# A nanobody against a bacterial PIN domain

A phenylalanine stands out from one helix of this bacterial PIN domain-containing protein, offering a broad aromatic surface between acidic neighbours. The binder addressing it was a 117-residue nanobody (VHH).

Target sequence: MIAADTSAWVDYSKGVESSCSKHLEAAIFDGSLTMPAPVLFEILSAPGLTKEAEKSILELPRLEITTGFWDRAGRLRRAILKIGLKARSMDCLIAQNCIDHGIGLIASDRDFRHYLKFGLKIV

Starting nanobody: DVQLVESGGGVVQPGGSLRLSCVASGYTASISSVGWYRQAPGKEREKVAHINRSGETSYADSAKGRFTISRDESKNTVYLQMNSLRPEDTAAYYCRALDRLLLRHYWGQGTLVTVSS

Backbone model:
């Protein structure tokens, strides 16, 4: 199973053929895609999301939020900020959700590299 | 909806070749990725080859160098050229397609390939 960052979904939805959007399409085709809860939040927030697309998105397997997730995510973000690196709240929630499940993340945003030493796998 | 029909299966000798066809009909405008799968008796269905929307291909290790997936968009057809066939290639071969907008998969009904002397 593999997850994808919101930017991969944005590229996919626009028909943009980036490395991440192609990887995302392959994961959808293989039935190996899972949905992080923070990514689902961002996708469902899109004003242009059609009912048909929403139905399909809601049917994807999800990365459940586990006990202690919020504490771990907060501490993760603090650890990155203490060493002077950028750590947006949403990226941290996505990263922690993937770390908790041992799931690799399709992402092009280089800020996700800050999470590698904390167990994030970028694929 | 989309219907997929495979053809081109049959009986061949080891070392022989076959070309499988998968013809898509119906509302095919959003069909993007297409793959070939096979299922030998008593085994799980396995992906053999895949072609994405941009035409990039990938293959299972067992198929690399022997099988080639290709697409003719004008005919809504995807091919699997199978060369240097071996008895272990004996299986039912299935076409699978993804509708990228609906996130929906479609299967064909399959075509039999038997490799025996």
């Amino acid at each position: 199973m593999i997850a994808a960052d919101t930017s991969a979904w944005v590229d996919y939805s626009k028909g943009v053929e980036s490395s991440c959007s192609k990887h995302l399409e392959a994961a959808i085709f293989d039935g190996s895609l899972t949905m992080p809860a923070p990514v689902l939040f961002e996708i469902l927030s899109a004003p242009g999301l059609t009912k048909e697309a929403e139905k399909s998105i809601l049917e994807l397997p999800r990365l459940e939020i586990t006990t202690g997730f919020w504490d771990r995510a907060g501490r993760l973000r603090r650890a990155i900020l203490k060493i002077g690196l950028k750590a947006r709240s949403m990226d941290c929630l996505i990263a922690q959700n993937c770390i908790d499940h041992g799931i690799g993340l399709i992402a092009s945003d280089r800020d996700f590299r800050h999470y590698l030493k904390f167990g994030l796998k970028i694929v | 909806d989309v219907q997929l029909v495979e053809s081109g299966g049959g009986v061949v000798q080891p070392g022989g070749s076959l070309r499988l066809s998968c013809v898509a009909s119906g509302y095919t405008a959003s069909i993007s990725s297409v793959g070939w799968y096979r299922q030998a008796p008593g085994k799980e269905r396995e992906k053999v080859a895949h072609i994405n929307r941009s035409g990039e291909t990938s293959y299972a290790d067992s198929a690399k160098g022997r099988f080639t997936i290709s697409r003719d968009e004008s005919k809504n057809t995807v091919y699997l050229q199978m060369n240097s066939l071996r008895p272990e290639d004996t299986a039912a071969y299935y076409c699978r397609a993804l509708d990228r907008l609906l996130l929906r998969h479609y299967w064909g009904q399959g075509t039999l390939v038997t490799v025996s002397s």

Residues are numbered sequentially along each chain, not by an antibody scheme. Every structure and binding effect described here was computed, and none was measured.

At the start, the nanobody surrounded that phenylalanine, the target's F29, with S33 from CDR1, Y37 from the framework, H50 from CDR2, and R96, L98 and H105 from CDR3. Each step changed the best design so far, called the working design.

## Step 1. S33D/H105L

The binder's S33 hydrogen-bonded to target E25, H105 bonded to the target backbone at I28 and F29, and both lay against F29. With S33D/H105L, the complex was predicted to form about as readily, so the working design stayed. Both new residues still touched F29, but D33 put negative charge beside E25. A new salt bridge from binder R53 to E25 may have offset that.

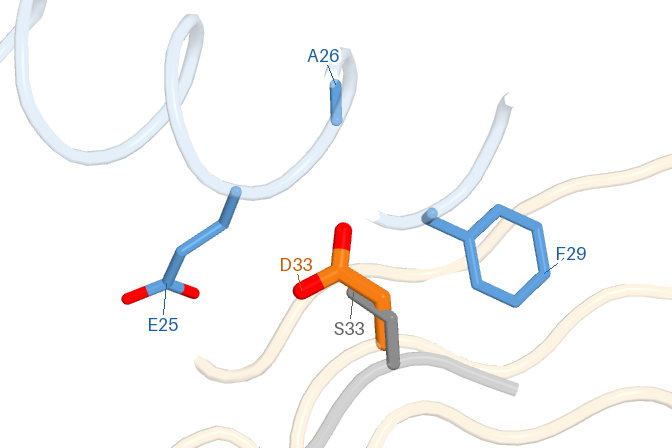
S33D near target E25, A26 and F29, with the old side chain gray, the new one orange and target residues blue. Only one of the repeated predictions is pictured each time, with dashes for its possible hydrogen bonds; the text follows the consensus of the predictions, so the two can differ.

## Step 2. G35L

G35, in the binder's CDR1, only grazed target F29. The binder bearing G35L was predicted to stick far worse, and was dropped. No reliable binding arrangement emerged. Glycine has no side chain, and its absence probably left room that F29 or nearby binder residues needed.

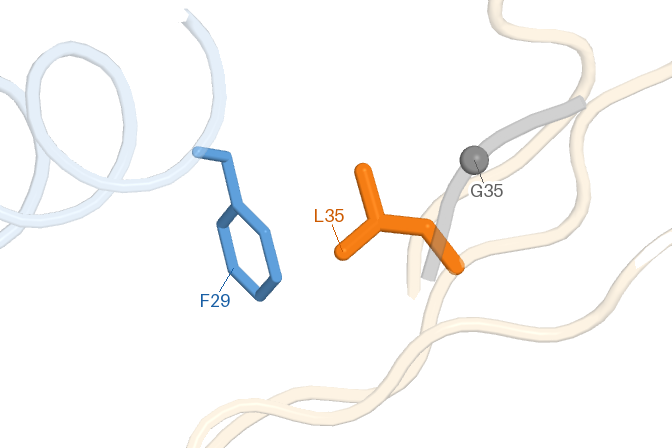
G35L beside target F29.

## Step 3. L98I/L102F

In CDR3, L98 rested on target I28 and F29, while L102 touched target E52 and made a backbone hydrogen bond to S56. L98I/L102F gave a far looser binder in the model and was discarded. The complex could not be placed with confidence. Either isoleucine's branching near the backbone or phenylalanine's bulk might have disturbed the loop.

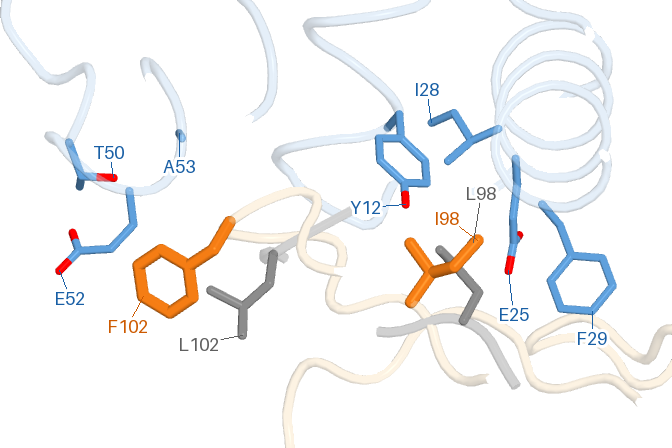
L98I/L102F near target I28, F29, E52 and A53.

## Step 4. H105G

The binder's H105 lay on target F29 and hydrogen-bonded to the backbone there and at I28. The H105G variant's predicted affinity stayed about level, and the change was not adopted. Glycine made no lasting target contact, suggesting that the histidine's interactions had added little net benefit.

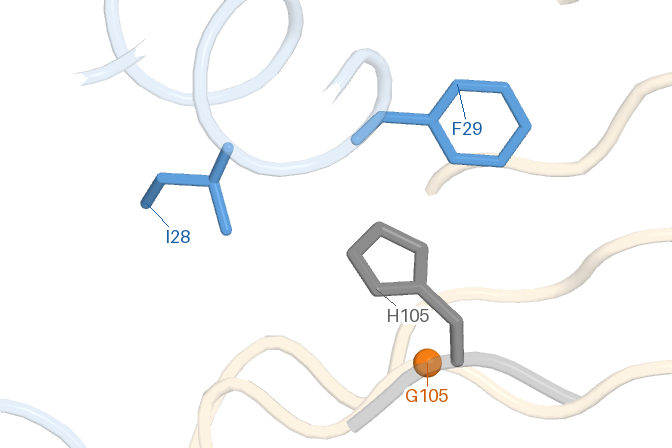
H105G beside target I28 and F29.

## Step 5. N52D

N52, in CDR2, lay just within reach of target K22. After N52D, the complex was expected to form about as readily, leaving the working design unchanged. Aspartate can pair with lysine, but D52 remained as marginal a contact as the asparagine, probably too distant to profit.

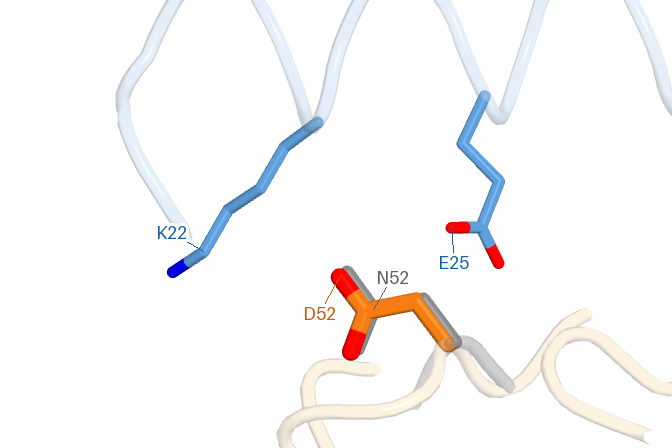
N52D near target K22 and E25.

## Step 6. L103S

The binder's L103, in CDR3, nestled against target Y12, I28 and S56. Carrying L103S, the nanobody was predicted to stick far worse and was set aside. No convincing complex was found. A small polar serine presumably could not cover the largely nonpolar patch that leucine had occupied.

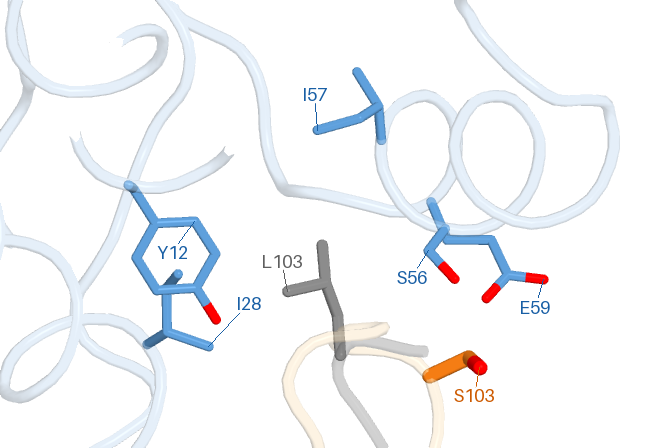
L103S, laid onto the earlier design's pose, near target Y12, I28, S56 and I57.

## Step 7. L103P

The same leucine, against target Y12, I28 and S56, next became proline. The result was a far looser predicted binder, also rejected. Its position on the target was uncertain. Proline is largely nonpolar, but it is short and constrains the backbone, so this position probably needed leucine's reach and shape.

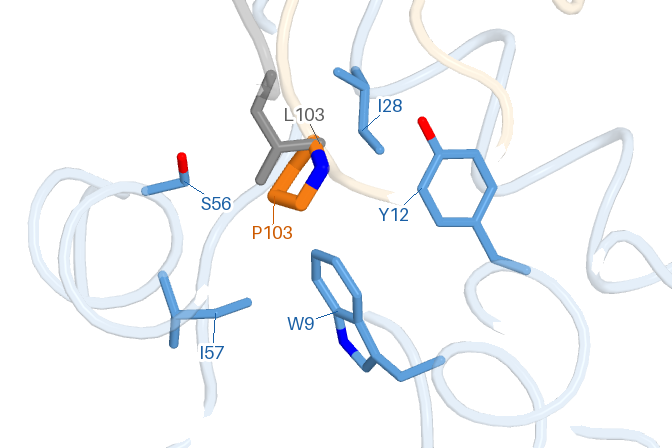
L103P near target W9, Y12, I28, S56 and I57.

## Step 8. S33I

The binder's S33 touched target F29 and hydrogen-bonded to E25 through both side chain and backbone. With S33I, predicted affinity rose, and this became the working design. I33 gave up those bonds and packed against E25 and F29. A larger nonpolar side chain probably covered the aromatic ring and the glutamate's carbon stem more effectively.

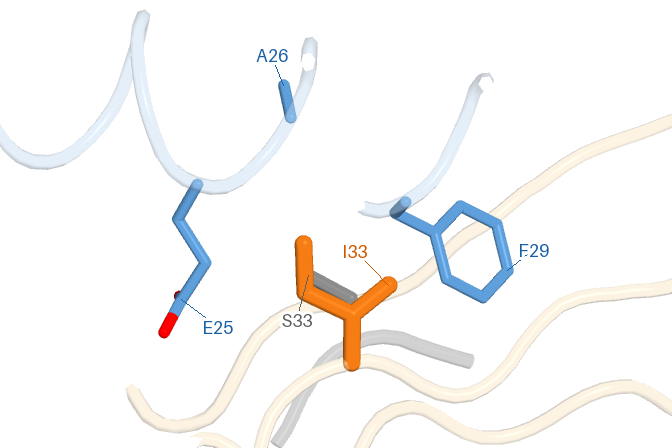
S33I near target E25, A26 and F29.

## Step 9. R100H

In the working design, CDR3's R100 lay along target Y12, hydrogen-bonded to it and formed a salt bridge with E25. With R100H, the complex was predicted to form less readily, so arginine stayed. Histidine kept only the packing on Y12, and binder L102 and L103 lost hold of target S56. Shorter and mostly uncharged, histidine probably could not replace arginine's polar contacts.

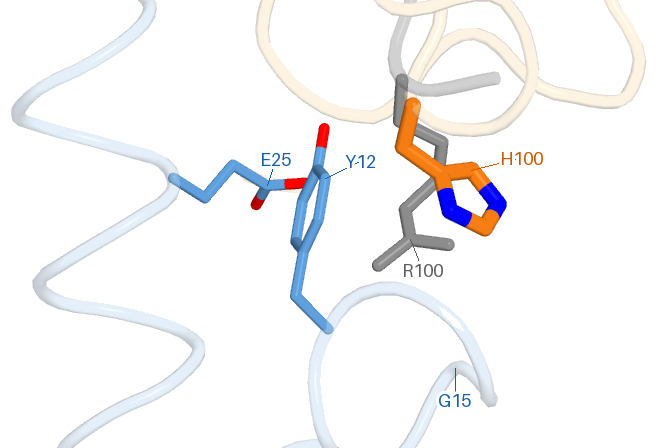
R100H near target Y12, G15 and E25.

## Step 10. G35L/R100Y

The binder's G35 skirted target F29, while R100 engaged Y12 and E25. The binder bearing G35L/R100Y was modelled as sticking far worse and was not kept. It found no dependable placement. G35L alone had done the same in step 2, so little could be learned about the tyrosine.

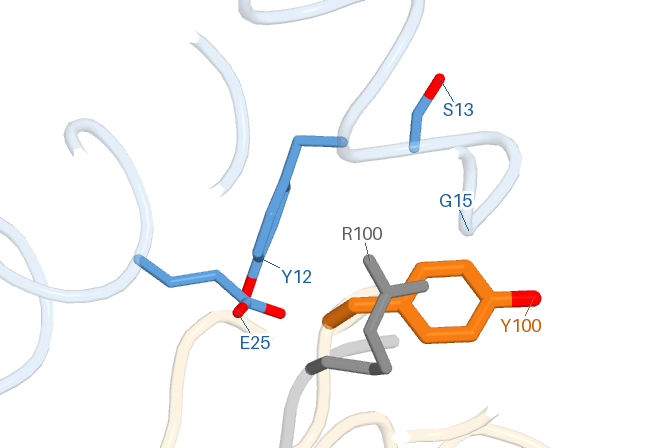
R100Y near target Y12, S13, G15 and E25.

## Step 11. I33A/H105F

The binder's I33 packed against target E25 and F29, and H105 both touched and hydrogen-bonded to I28 and F29. I33A/H105F produced a far looser predicted binder and was abandoned. Both replacements touched the same target residues, but F105 could not make the hydrogen bonds, and binder R96 lost contact with F29. Shrinking residue 33 may have loosened the enclosure around F29, although neither change was isolated.

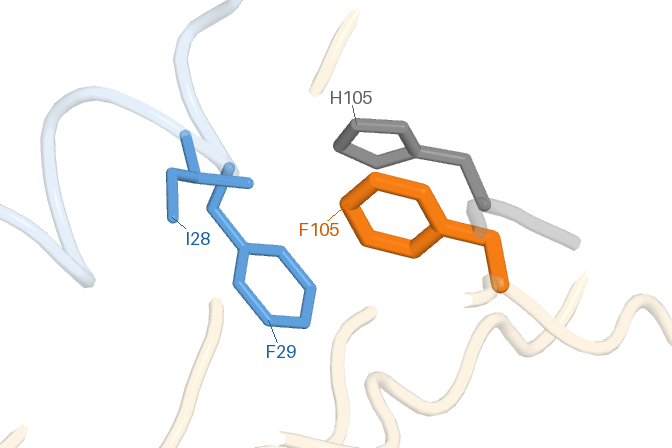
H105F beside target I28 and F29.

## Step 12. G35D/R104L

The binder's G35 was at the fringe of target F29, and CDR3's R104 had no persistent target contact. The G35D/R104L variant's computed affinity sank far below that of the working design, which was retained. No credible complex emerged. Crowding at position 35 would fit the earlier leucine results, but R104L could also have contributed.

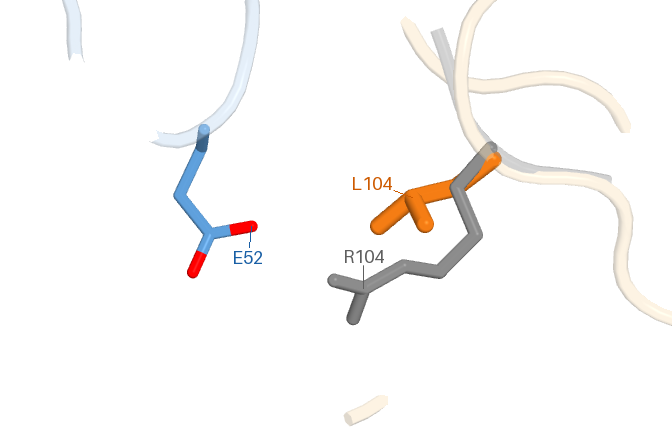
R104L, laid onto the earlier design's pose, near target E52.

## Step 13. R53Q

By now, R53 in CDR2 only brushed target E17. After R53Q, the complex was predicted to form less readily, and the change was dropped. Glutamine brushed E17 too, so local contacts did not explain the decline. However, binder R100 lost its bonds to target Y12 and E25, hinting at an indirect effect.

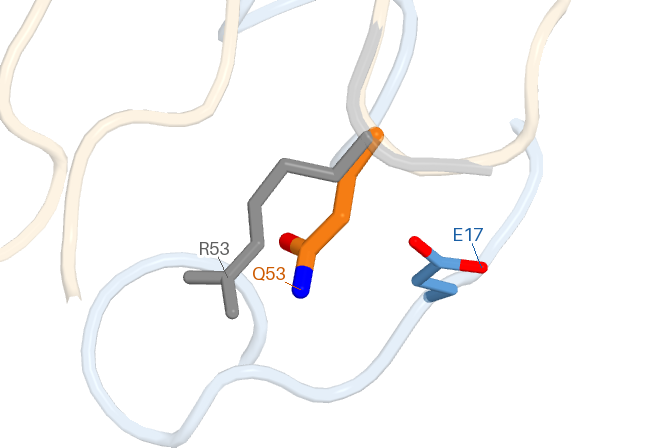
R53Q beside target E17.

## Step 14. E56S/R100M

The binder's E56, in CDR2, formed a salt bridge with target K22, and R100 held Y12 and E25. With E56S/R100M, the nanobody was expected to stick far worse and was discarded. No trustworthy arrangement was found. Each change removed one partner of a salt bridge, a plausible cause, though their shares could not be separated.

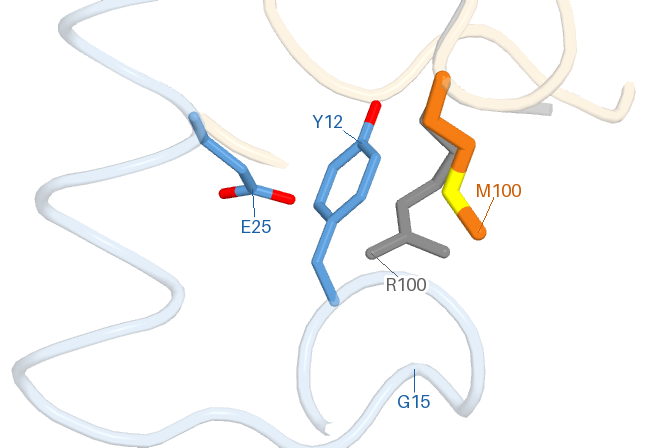
R100M near target Y12, G15 and E25.

## Step 15. L102D/H105F

The binder's L102 touched target E52 and bonded through its backbone to S56, while H105 engaged I28 and F29. L102D/H105F gave a tighter predicted binder and became the working design. D102 preserved the leucine's contacts, which did not explain why an acid would suit a spot beside E52. F105 lay on I28 and F29, a plausible nonpolar match. Neither change could claim the gain alone, but H105F was evidently compatible with a favorable prediction, pointing toward I33A as the trouble in step 11.

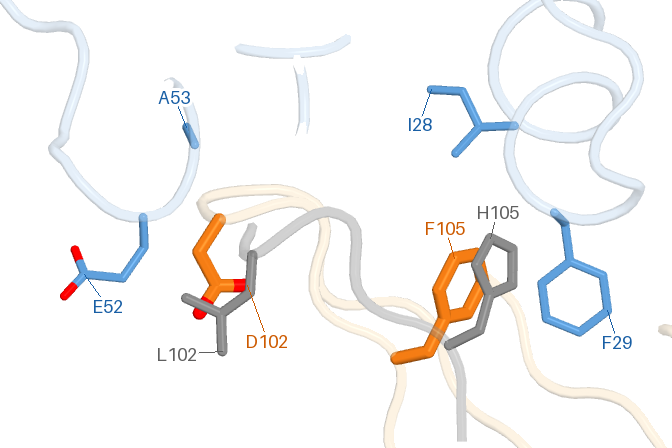
L102D/H105F near target I28, F29, E52 and A53.

## Step 16. S32G/E56D

In CDR1, S32 hydrogen-bonded to target Y12 and E25, while the binder's E56 paired with target K22. The S32G/E56D variant's predicted affinity rose, and both changes were carried forward. G32 scarcely reached E25, and D56 kept the salt bridge. Binder I33 gained a backbone hydrogen bond to E25 and packing on A26, and binder S54 bonded to E17. The loops may have settled closer, through either change or both.

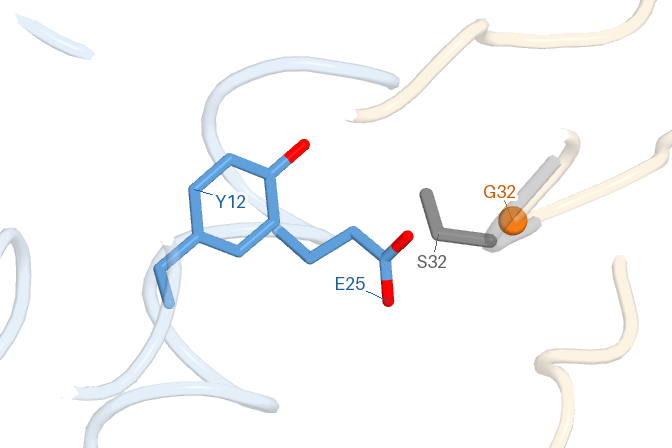
S32G near target Y12 and E25.

## Step 17. D102L/F105Y

The binder's D102 contacted target E52 and S56, and F105 rested on I28 and F29. With D102L/F105Y, the complex was predicted to form far less readily, so the working design stood. L102 kept the same contacts and Y105 added a hydrogen bond to the I28 backbone, while binder L103 shifted from target I57 to I28. These small differences did not account for so large a loss or show which change caused it.

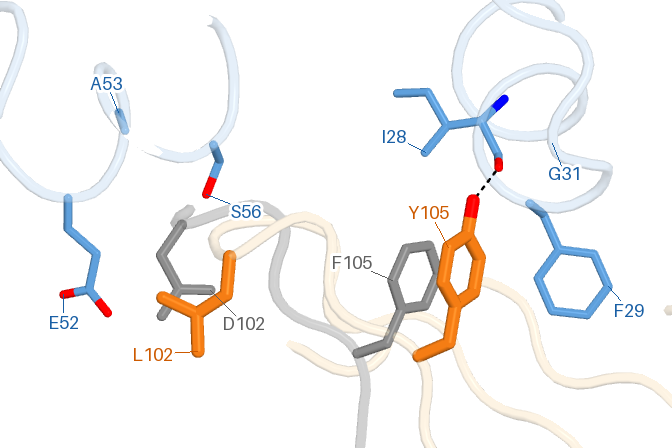
D102L/F105Y near target I28, F29, E52 and S56.

## Step 18. R100E

The binder's R100 lay on target Y12 and hydrogen-bonded to its backbone. The binder bearing R100E was predicted to stick far worse and was rejected. E100 still touched Y12 but lost the bond and brought negative charge close to target E25. Repulsion probably compounded the loss of arginine's reach and hydrogen-bond donors, which histidine had also failed to replace.

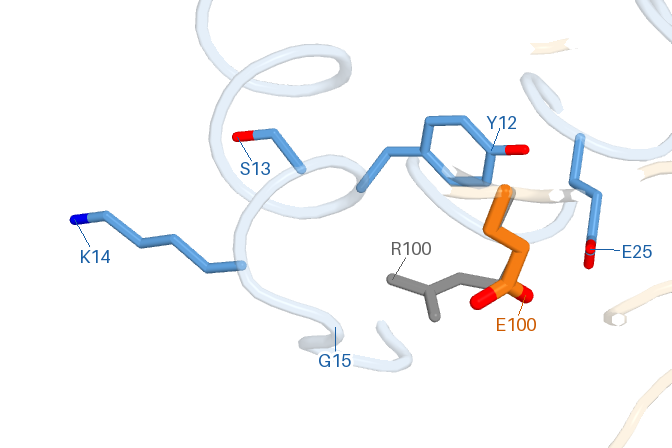
R100E near target Y12, G15 and E25.

## The resulting design

The best design came from step 16 and carried S32G/S33I/E56D/L102D/H105F. Its interface was modelled with confidence, and it was predicted to bind far better than the starting nanobody.

Final nanobody: DVQLVESGGGVVQPGGSLRLSCVASGYTASIGIVGWYRQAPGKEREKVAHINRSGDTSYADSAKGRFTISRDESKNTVYLQMNSLRPEDTAAYYCRALDRLDLRFYWGQGTLVTVSS

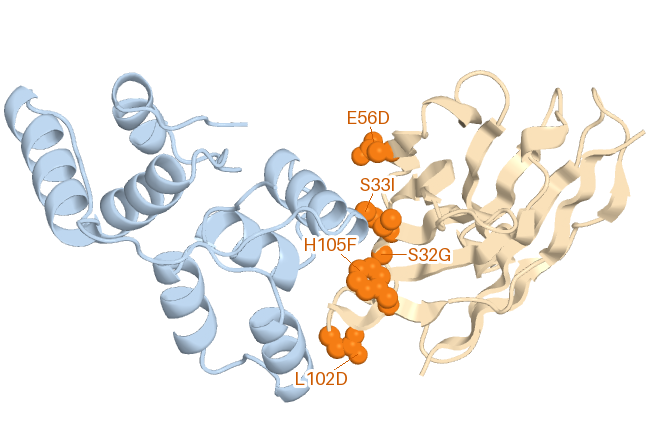
The whole final complex, with the target pale blue, the binder pale orange and side chains that differ from the start as orange spheres.

## What this target wants

The predictions favored enclosing target F29 with largely nonpolar surfaces, supplied by binder I33, Y37, H50, L98 and F105, together with R96, which also bonded to its backbone. Nearby, they favored glycine at binder position 35. A second anchor needed a full-sized hydrophobic side chain, with binder L103 lying against target W9, Y12, S56 and I57.

Around these anchors, the models favored arginine at binder position 100, against target Y12, and at 53, despite its slight contact. An acid at 56 paired with target K22, and binder K47 paired with D30, although K47 was never varied. G32, D56, D102 and F105 were supported only as parts of paired changes.

The predictions argued against bulk at binder position 35, serine or proline at 103, histidine or negative charge at 100, and probably a return to a small side chain at 33.